User: The target is a PemK/MazF family toxin from a type II toxin-antitoxin system of Bacilli. How does the starting minibinder sit on it?

Target: MSSNSQFIGELRTSRFKYFDVKTNKLAFKSRPVLIVGCEKEVGPCDFTVLPVSTISNPANIIPDFDIFISMQEFPTLNLSRDSYCRTSKVSTVHSKDVGTKKIATLKDIYPELYHEIQTKFNLFSNSLF

Starting design: DLRRRYRRILPRYTRLYRRLEAAVASGSSAAAAALSGSSVSNGNDDDDVDILVYYFQDAADELEEVAEELQ

Modelled complex:
């Protein structure tokens, strides 16, 4: 049996379902997330994740919490485009919706970036309540 | 130039589309759903093509972003 904590620090895809008003159908996006926590050590569970996404409208950037990830600076993250780790957009996803192949082990290959992400999330979490 | 950016992205989109078609031919329901725009994946998909779907959908999004700016 593998431990769910082995996923922590990995960049993986997660499927996100949404209703597409243009086609009047349910659709899904497959998007990168950074896994930062797991609900339990063994078996299907919820992961706590931070989205890694492009931000097409600059007005939507949250400078205090969005961390720019340049493909030029971080080429081995295997992202499709320059992206942001959105540390204030924390959510949960179920492990069944998470891809079985990792995009990268971000914590291991860019530990300073991982630490910066953790620091920004802690600042965000301290701003709540 | 937005037109040059569009022409640069289009070959990447086309290559990713072709790779998803090959995955459909190999039985991937996730690839079929991605090409048809459906959320429903029929059957068990043991092959993880989700990274390929991510790359394809991002290329499609980038083409749409550029096309909207050209209007």
């Amino acid at each position: 049996m593998s431990s769910n904590s082995q996923f922590i620090g990995e960049l993986r895809t997660s499927r996100f379902k949404y209703f597409d008003v243009k086609t009047n159908k349910l659709a899904f996006k497959s998007r990168p997330v950074l896994i930062v926590g797991c609900e339990k050590e063994v078996g299907p569970c919820d992961f706590t994740v931070l989205p890694v996404s492009t931000i097409s409208n600059p007005a939507n950037i949250i400078p205090d919490f969005d961390i720019f990830i340049s493909m030029q600076e971080f080429p081995t993250l295997n992202l499709s485009r320059d992206s942001y780790c959105r540390t204030s957009k924390v959510s949960t996803v179920h492990s069944k919706d998470v891809g079985t192949k990792k995009i990268a082990t971000l914590k291991d290959i860019y530990p300073e970036l991982y630490h910066e992400i953790q620091t920004k999330f802690n600042l965000f979490s301290n701003s709540l309540f | 130039d937005l037109r040059r950016r569009y022409r640069r992205i289009l070959p990447r989109y086309t290559r990713l589309y072709r790779r998803l078609e090959a995955a459909v031919a190999s039985g991937s329901s996730a690839a079929a759903a991605a090409l048809s725009g459906s959320s429903v994946s029929n059957g068990n998909d043991d092959d993880d093509v989700d990274i390929l779907v991510y790359y394809f959908q991002d290329a499609a999004d980038e083409l749409e972003e550029v096309a909207e700016e050209l209007q």

Reply: The binder's third helix lies across the target's strands and neighbouring loops. Its Tyr54 rests on target Ser30, Pro32 and Ser80, while its acidic residues pair with target Arg15, Lys22, Lys29, Arg31 and Arg81. The second helix and the following loop meet target Leu26, Ala27 and Phe28. All structures here are modelled, and every verdict on binding is a prediction from those models, not a measurement.

User: What about A30L with D50Q? Binder Ala30, in the second helix, grazes target Arg15 and Phe28. Asp50, in the third, forms a salt bridge with target Arg15 and a backbone hydrogen bond to target Ser30.

Reply: This variant is predicted to bind better and becomes the working design. Leu30 packs against the target's Phe28. Gln50 gives up the salt bridge but stays against Arg15, adding hydrogen bonds to target Thr13 and the Asp97 backbone. Covering the aromatic ring and extending the polar network could both help.

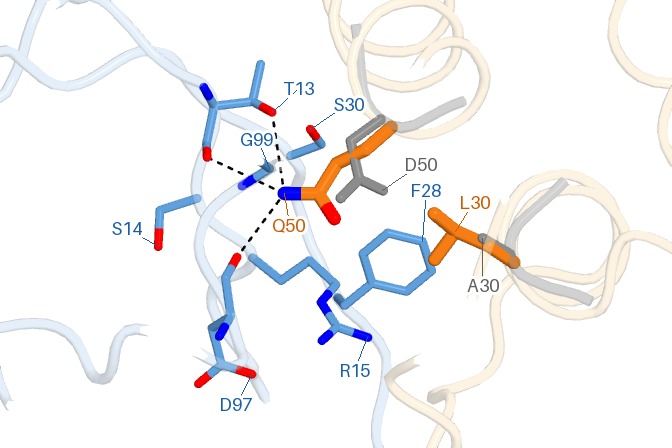
A30L and D50Q near target Thr13, Arg15, Phe28 and Asp97, with old side chains gray, new ones orange and target residues blue. Dashes in these pictures mark polar contacts in a single prediction; the text follows the consensus of the predictions, so the two can differ.

User: And Y55L with E62D, both in the third helix? Tyr55 hydrogen-bonds to the target's Asn78 backbone and touches Ser80; Glu62 pairs with target Arg81.

Reply: The pair is predicted to bind worse and is dropped. Asp62 keeps the salt bridge and Leu55 still touches Ser80, but leucine's side chain cannot hydrogen-bond to Asn78. That loss is a plausible cause.

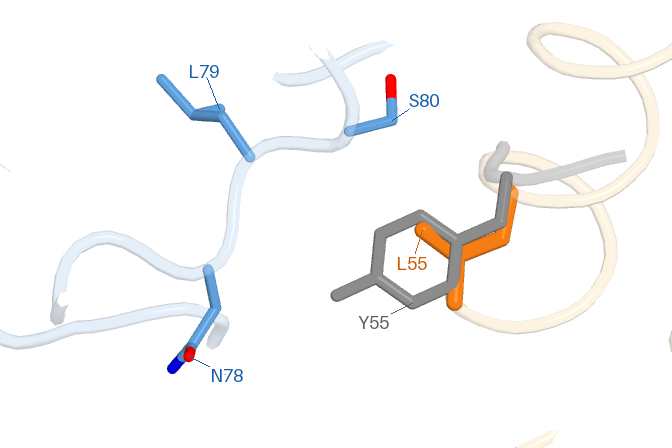
Y55L beside target Asn78, Leu79 and Ser80.

User: How about Y54L with E65N? Tyr54 contacts target Thr13, Ser30, Pro32 and Ser80, hydrogen-bonding to the Ser80 backbone. Glu65, further along that helix, touches target Ser56 and pairs with Arg81.

Reply: This is predicted to bind far worse, and no reliable complex emerges. Leucine lacks tyrosine's broad ring and hydroxyl, and asparagine lacks glutamate's charge, so either might be responsible.

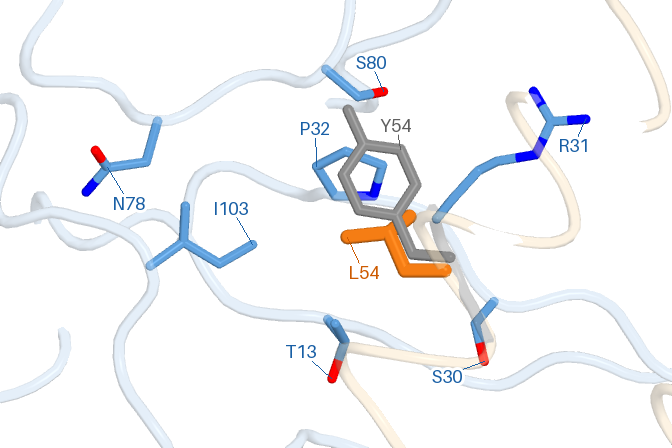
Y54L among target Thr13, Ser30, Pro32 and Ser80.

User: What do S39L and D47G do? Loop residue Ser39 lies against target Leu26 and Ala27, with a backbone hydrogen bond to Leu26. Asp47, early in the third helix, hydrogen-bonds to target Thr100 and touches Lys101.

Reply: The variant is predicted to bind better, so both mutations join the working design. Leu39 loses the backbone bond but packs against Lys17 as well as Leu26 and Ala27. Gly47 makes little contact, and binder Gln50 switches from Thr13 to Gly99 and Thr100. Extra nonpolar contact or room for that switch may explain the gain.

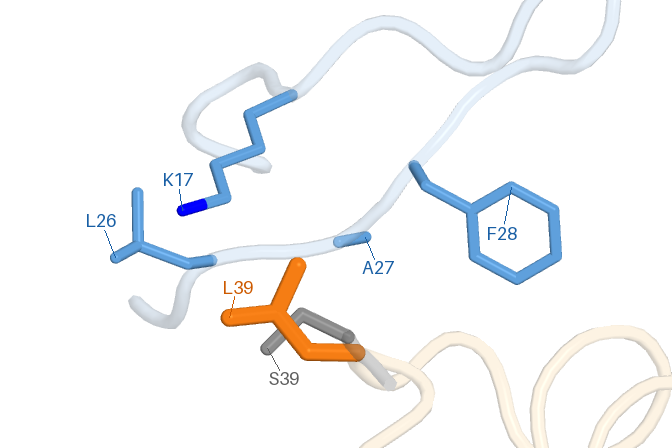
S39L beside target Lys17, Leu26 and Ala27.

User: Suppose that Leu39 changes again, as L39V, alongside D48Y. Asp48, in the third helix, forms a salt bridge with target Lys101.

Reply: That combination is predicted to bind much worse. Val39 reaches only Leu26, and Tyr48 hardly meets Lys101. I suspect the missing charge pair, though neither mutation is isolated.

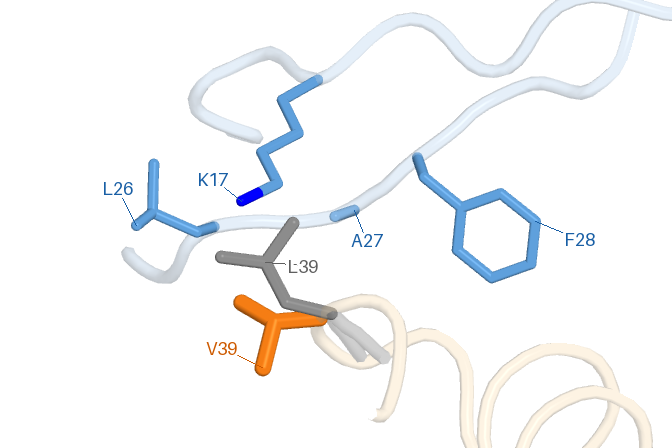
L39V near target Lys17, Leu26 and Ala27.

User: What if Asp48, Lys101's partner, takes D48E instead, with V53I? Val53, in the same helix, rests on target Phe28.

Reply: It is predicted to bind about as well, and the working design stays. Glu48 preserves the salt bridge, while Ile53 adds contact with target Ser30. Both retain the original chemistry, which probably explains the tolerance.

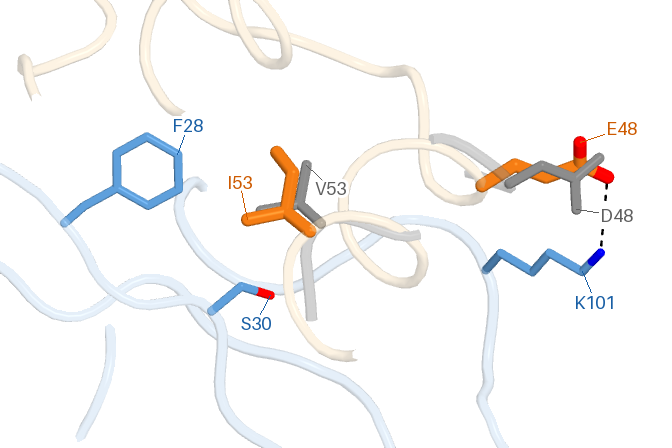
V53I and D48E with target Phe28, Ser30 and Lys101.

User: And G37M with E62P? Gly37, in the loop, skims target Lys25, Leu26 and Ala27; Glu62 pairs with Arg81.

Reply: The variant is predicted to bind far worse, with no dependable placement on the target. Proline removes the charge and tends to break helices, while methionine may crowd a loop that needs glycine's flexibility.

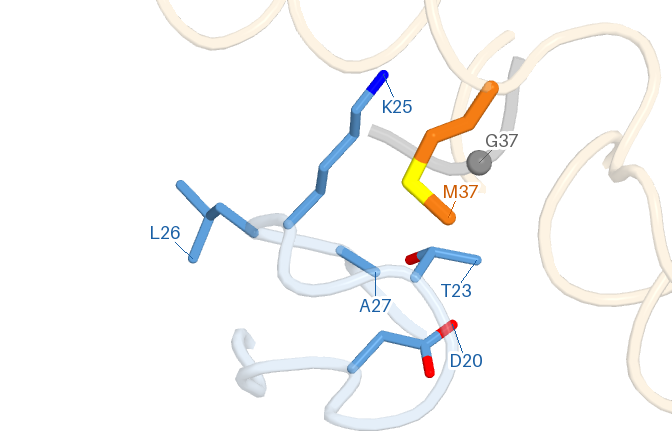
G37M near target Lys25, Leu26 and Ala27.

User: How does V53I fare with Y55R? Val53 touches Phe28, and Tyr55 contacts Asn78 and Ser80.

Reply: Predicted binding is essentially unchanged, so neither is kept. Ile53 again reaches target Ser30. Arg55 retains the hydrogen bond to the Asn78 backbone and adds one to Ser80, suggesting that a long donor can replace the tyrosine.

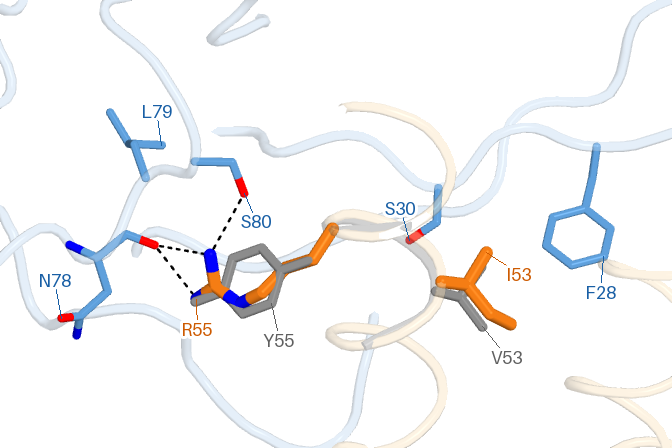
Y55R and V53I with target Phe28, Ser30, Asn78 and Ser80.

User: What about Y55R with V40P? Besides Tyr55's bond to Asn78, this involves Val40, a loop residue lying on Phe28.

Reply: This too is predicted to bind about equally well and is set aside. Pro40 still covers Phe28, and Arg55 bonds as before, apparently preserving what matters. Binder Arg12 and Asp58 lose their hydrogen bonds to Ser80 without evident cost.

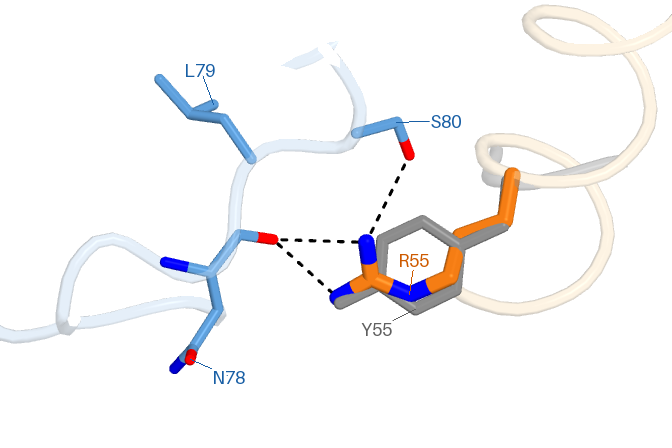
Y55R beside target Asn78, Leu79 and Ser80.

User: What happens with G37L and E62T? Gly37 lightly brushes target Lys25 through Ala27, and Glu62 has its salt bridge to Arg81.

Reply: They yield no trustworthy complex, and the variant is predicted to bind much worse. Proline is therefore not needed for such a drop. Both variants at this pair of positions enlarge residue 37 and remove the acid at 62, leaving those explanations entangled.

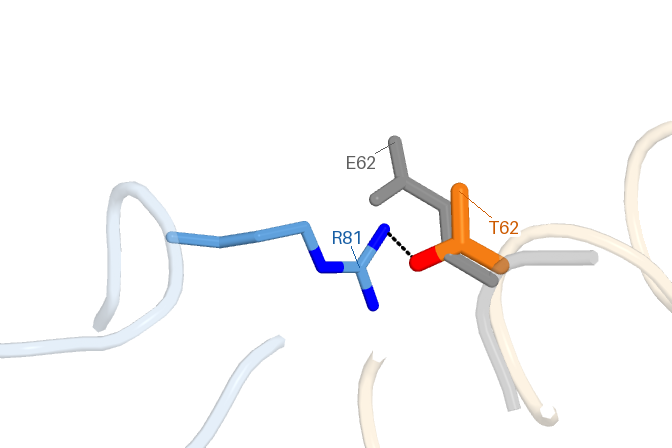
E62T beside target Arg81.

User: And A34M with D58E? Ala34, in the second helix, just grazes Phe28. Asp58, in the third, hydrogen-bonds to Ser80 and pairs with Arg81.

Reply: The result is predicted to bind far worse. Met34 packs against Phe28, and Glu58 pairs with both Arg31 and Arg81 but loses the Ser80 hydrogen bond. The contacts don't readily explain so large a drop; the longer side chains may fit poorly.

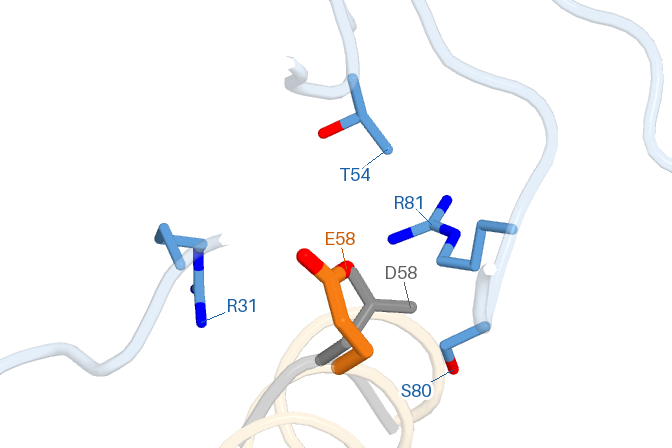
D58E among target Arg31, Ser80 and Arg81.

User: How about L30A with Y54R? Leu30 covers Phe28, while Tyr54 sits among target Thr13, Ser30, Pro32, Ser80 and Ile103.

Reply: This variant is predicted to bind much worse and cannot be placed with confidence. The starting design docked with Ala30, so suspicion falls mainly on Arg54, which puts a flexible, positive side chain where a ring sat on an already basic surface.

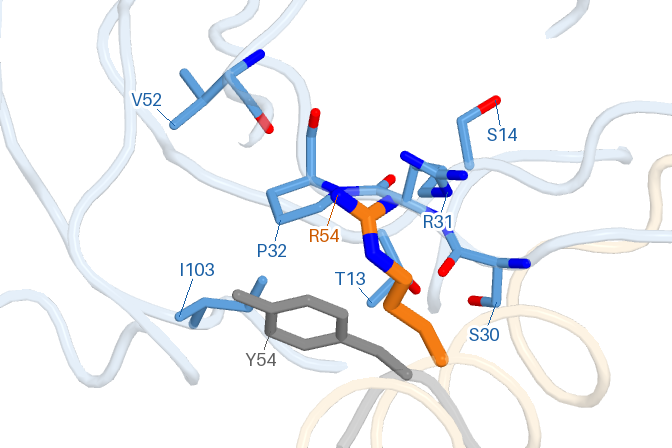
Y54R, overlaid on the working design's pose, near target Thr13, Ser30, Pro32 and Ile103.

User: What of R12T with E65M? Arg12, in the first helix, hydrogen-bonds to Ser80, and Glu65 pairs with Arg81.

Reply: The pair is predicted to bind worse. Thr12 makes no lasting contact, and Met65 only brushes Ser56. Since Arg12's bond has vanished harmlessly before, the lost salt bridge seems the likelier cause.

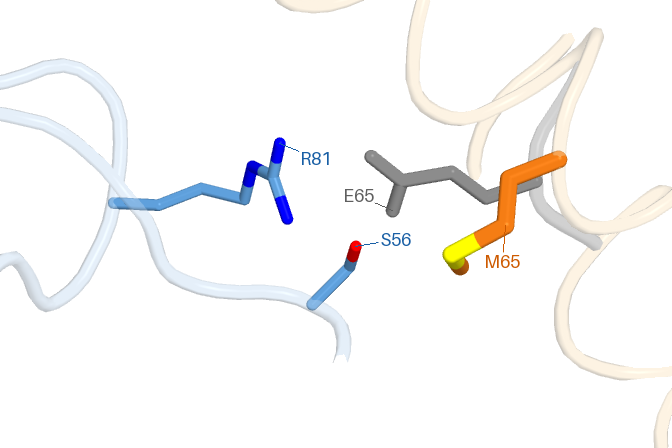
E65M near target Ser56 and Arg81.

User: And R12M with A33L? Arg12 has that Ser80 bond, and Ala33, in the second helix, makes only slight contact with Phe28.

Reply: Here the variant is predicted to bind far worse. Met12 has no stable partner on the target, while Leu33 packs against Phe28. Crowding around that ring, or some structural role for Arg12, is possible, but the contacts don't settle it.

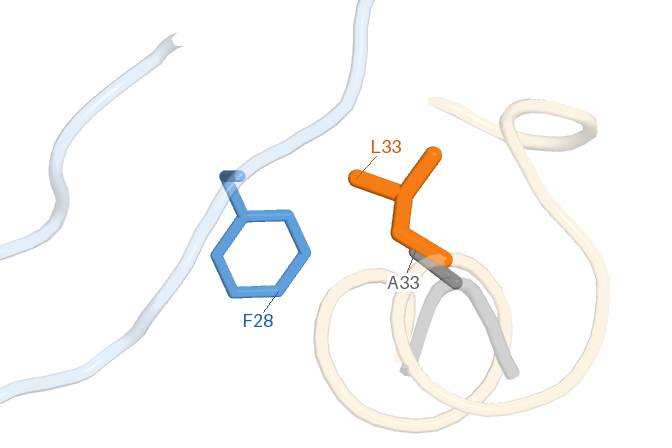
A33L beside target Phe28.

User: What about L39A with V53I? Leu39 lies against Lys17, Leu26 and Ala27, and Val53 against Phe28.

Reply: It is predicted to bind much like the working design, which stays. Ala39 loses Lys17 and Ala27 but restores the backbone hydrogen bond to Leu26, and Ile53 adds target Ser30. Leucine thus seems dispensable, which points toward D48Y as the trouble in the earlier L39V variant.

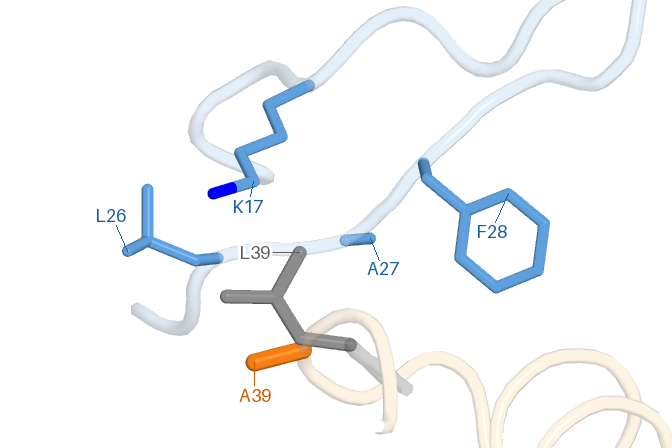
L39A near target Lys17, Leu26 and Ala27.

User: How do S38T and Q50S fare? Loop residue Ser38 skims target Lys25 through Phe28; Gln50 touches Gly99 and hydrogen-bonds to Thr100.

Reply: Predicted binding stays about level, and neither is adopted. Thr38 remains peripheral, while Ser50 hydrogen-bonds to target Thr13 and, through its backbone, to target Ser30. Position 50 seems able to use alternative polar partners.

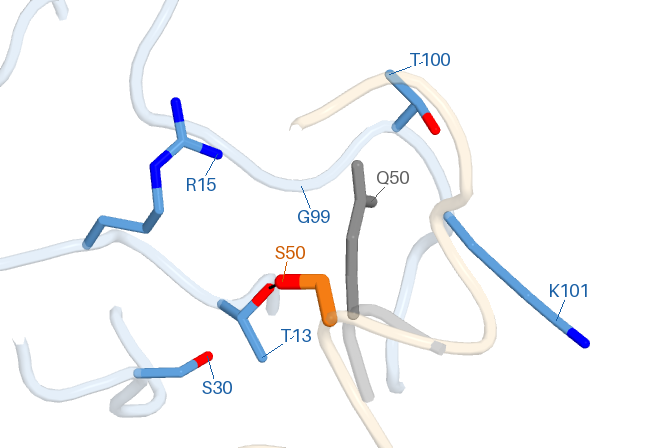
Q50S among target Thr13, Ser30, Gly99 and Thr100.

User: And L30S with Y55V? Leu30 rests on Phe28, and Tyr55 bonds to Asn78 and touches Ser80.

Reply: This is predicted to bind far worse, and the binder shifts position. Its new serine has no consistent contact, while Val55 now touches the target's Ser30 instead of Asn78 and Ser80. Losing both the nonpolar cover and the hydrogen bond probably loosens the helices' hold.

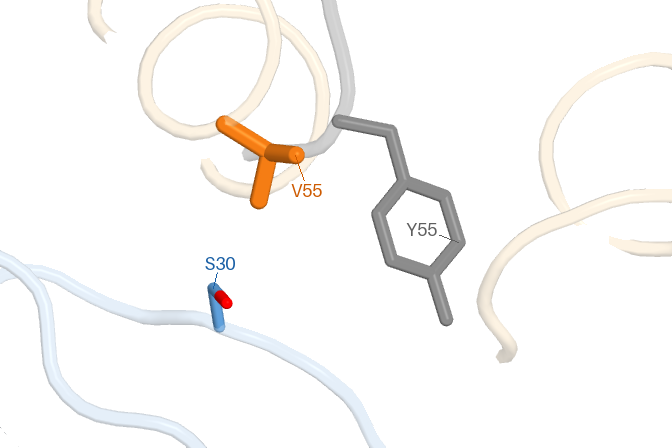
Y55V near target Ser30, with the previous binder overlaid on the new pose.

User: What about A34Y with E64D? Ala34 grazes Phe28, and Glu64, in the third helix, pairs with target Lys22.

Reply: The variant is predicted to bind much worse, with no credible docked structure. Tyrosine may be too bulky beside Phe28, consistent with the methionine result, although aspartate could also fall short of Lys22.

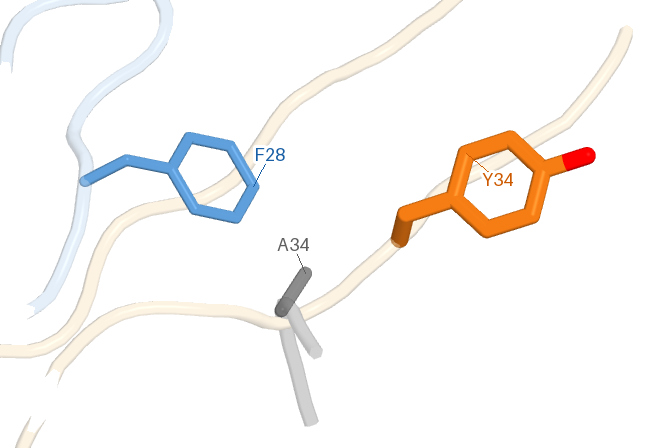
A34Y, overlaid on the working design's pose, beside target Phe28.

User: Which design comes out best overall?

Reply: The working design carrying A30L, S39L, D47G and D50Q. It is predicted to bind better than the start, with a confidently modelled interface.

Its sequence: DLRRRYRRILPRYTRLYRRLEAAVASGSSLAAAALSGSLVSNGNDDGDVQILVYYFQDAADELEEVAEELQ

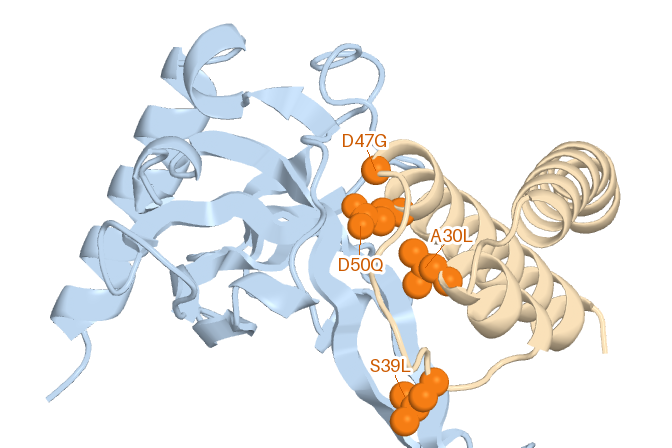
The final complex, with the target pale blue, the binder pale orange and side chains that differ from the start as orange spheres.

User: So what does this target want from a binder?

Reply: The predictions favor a helix with Tyr54 seated among target Thr13, Ser30, Pro32, Ser80 and Ile103, and a long hydrogen-bond donor, tyrosine or arginine, at binder position 55 for the Asn78 backbone. Acidic binder residues complement the basic surface: 48 faces Lys101, 58, 62 and 65 face Arg81, 61 faces Lys29 and Arg31, and 64 faces Lys22.

They also favor moderate nonpolar cover for target Phe28 from binder positions 30, 40 and 53, and a neutral polar residue at 50. Position 39 accepts leucine or alanine, and 47 can be glycine.

The models argue against replacing Tyr54, putting a nonpolar residue at 55, removing the acids at 48, 62 or 65, or enlarging Ala33, Ala34 or Gly37. Keeping Arg12 and the original acid lengths at 58, 62 and 64 is also prudent. Because the mutations come in pairs, each preference for a single position remains an inference.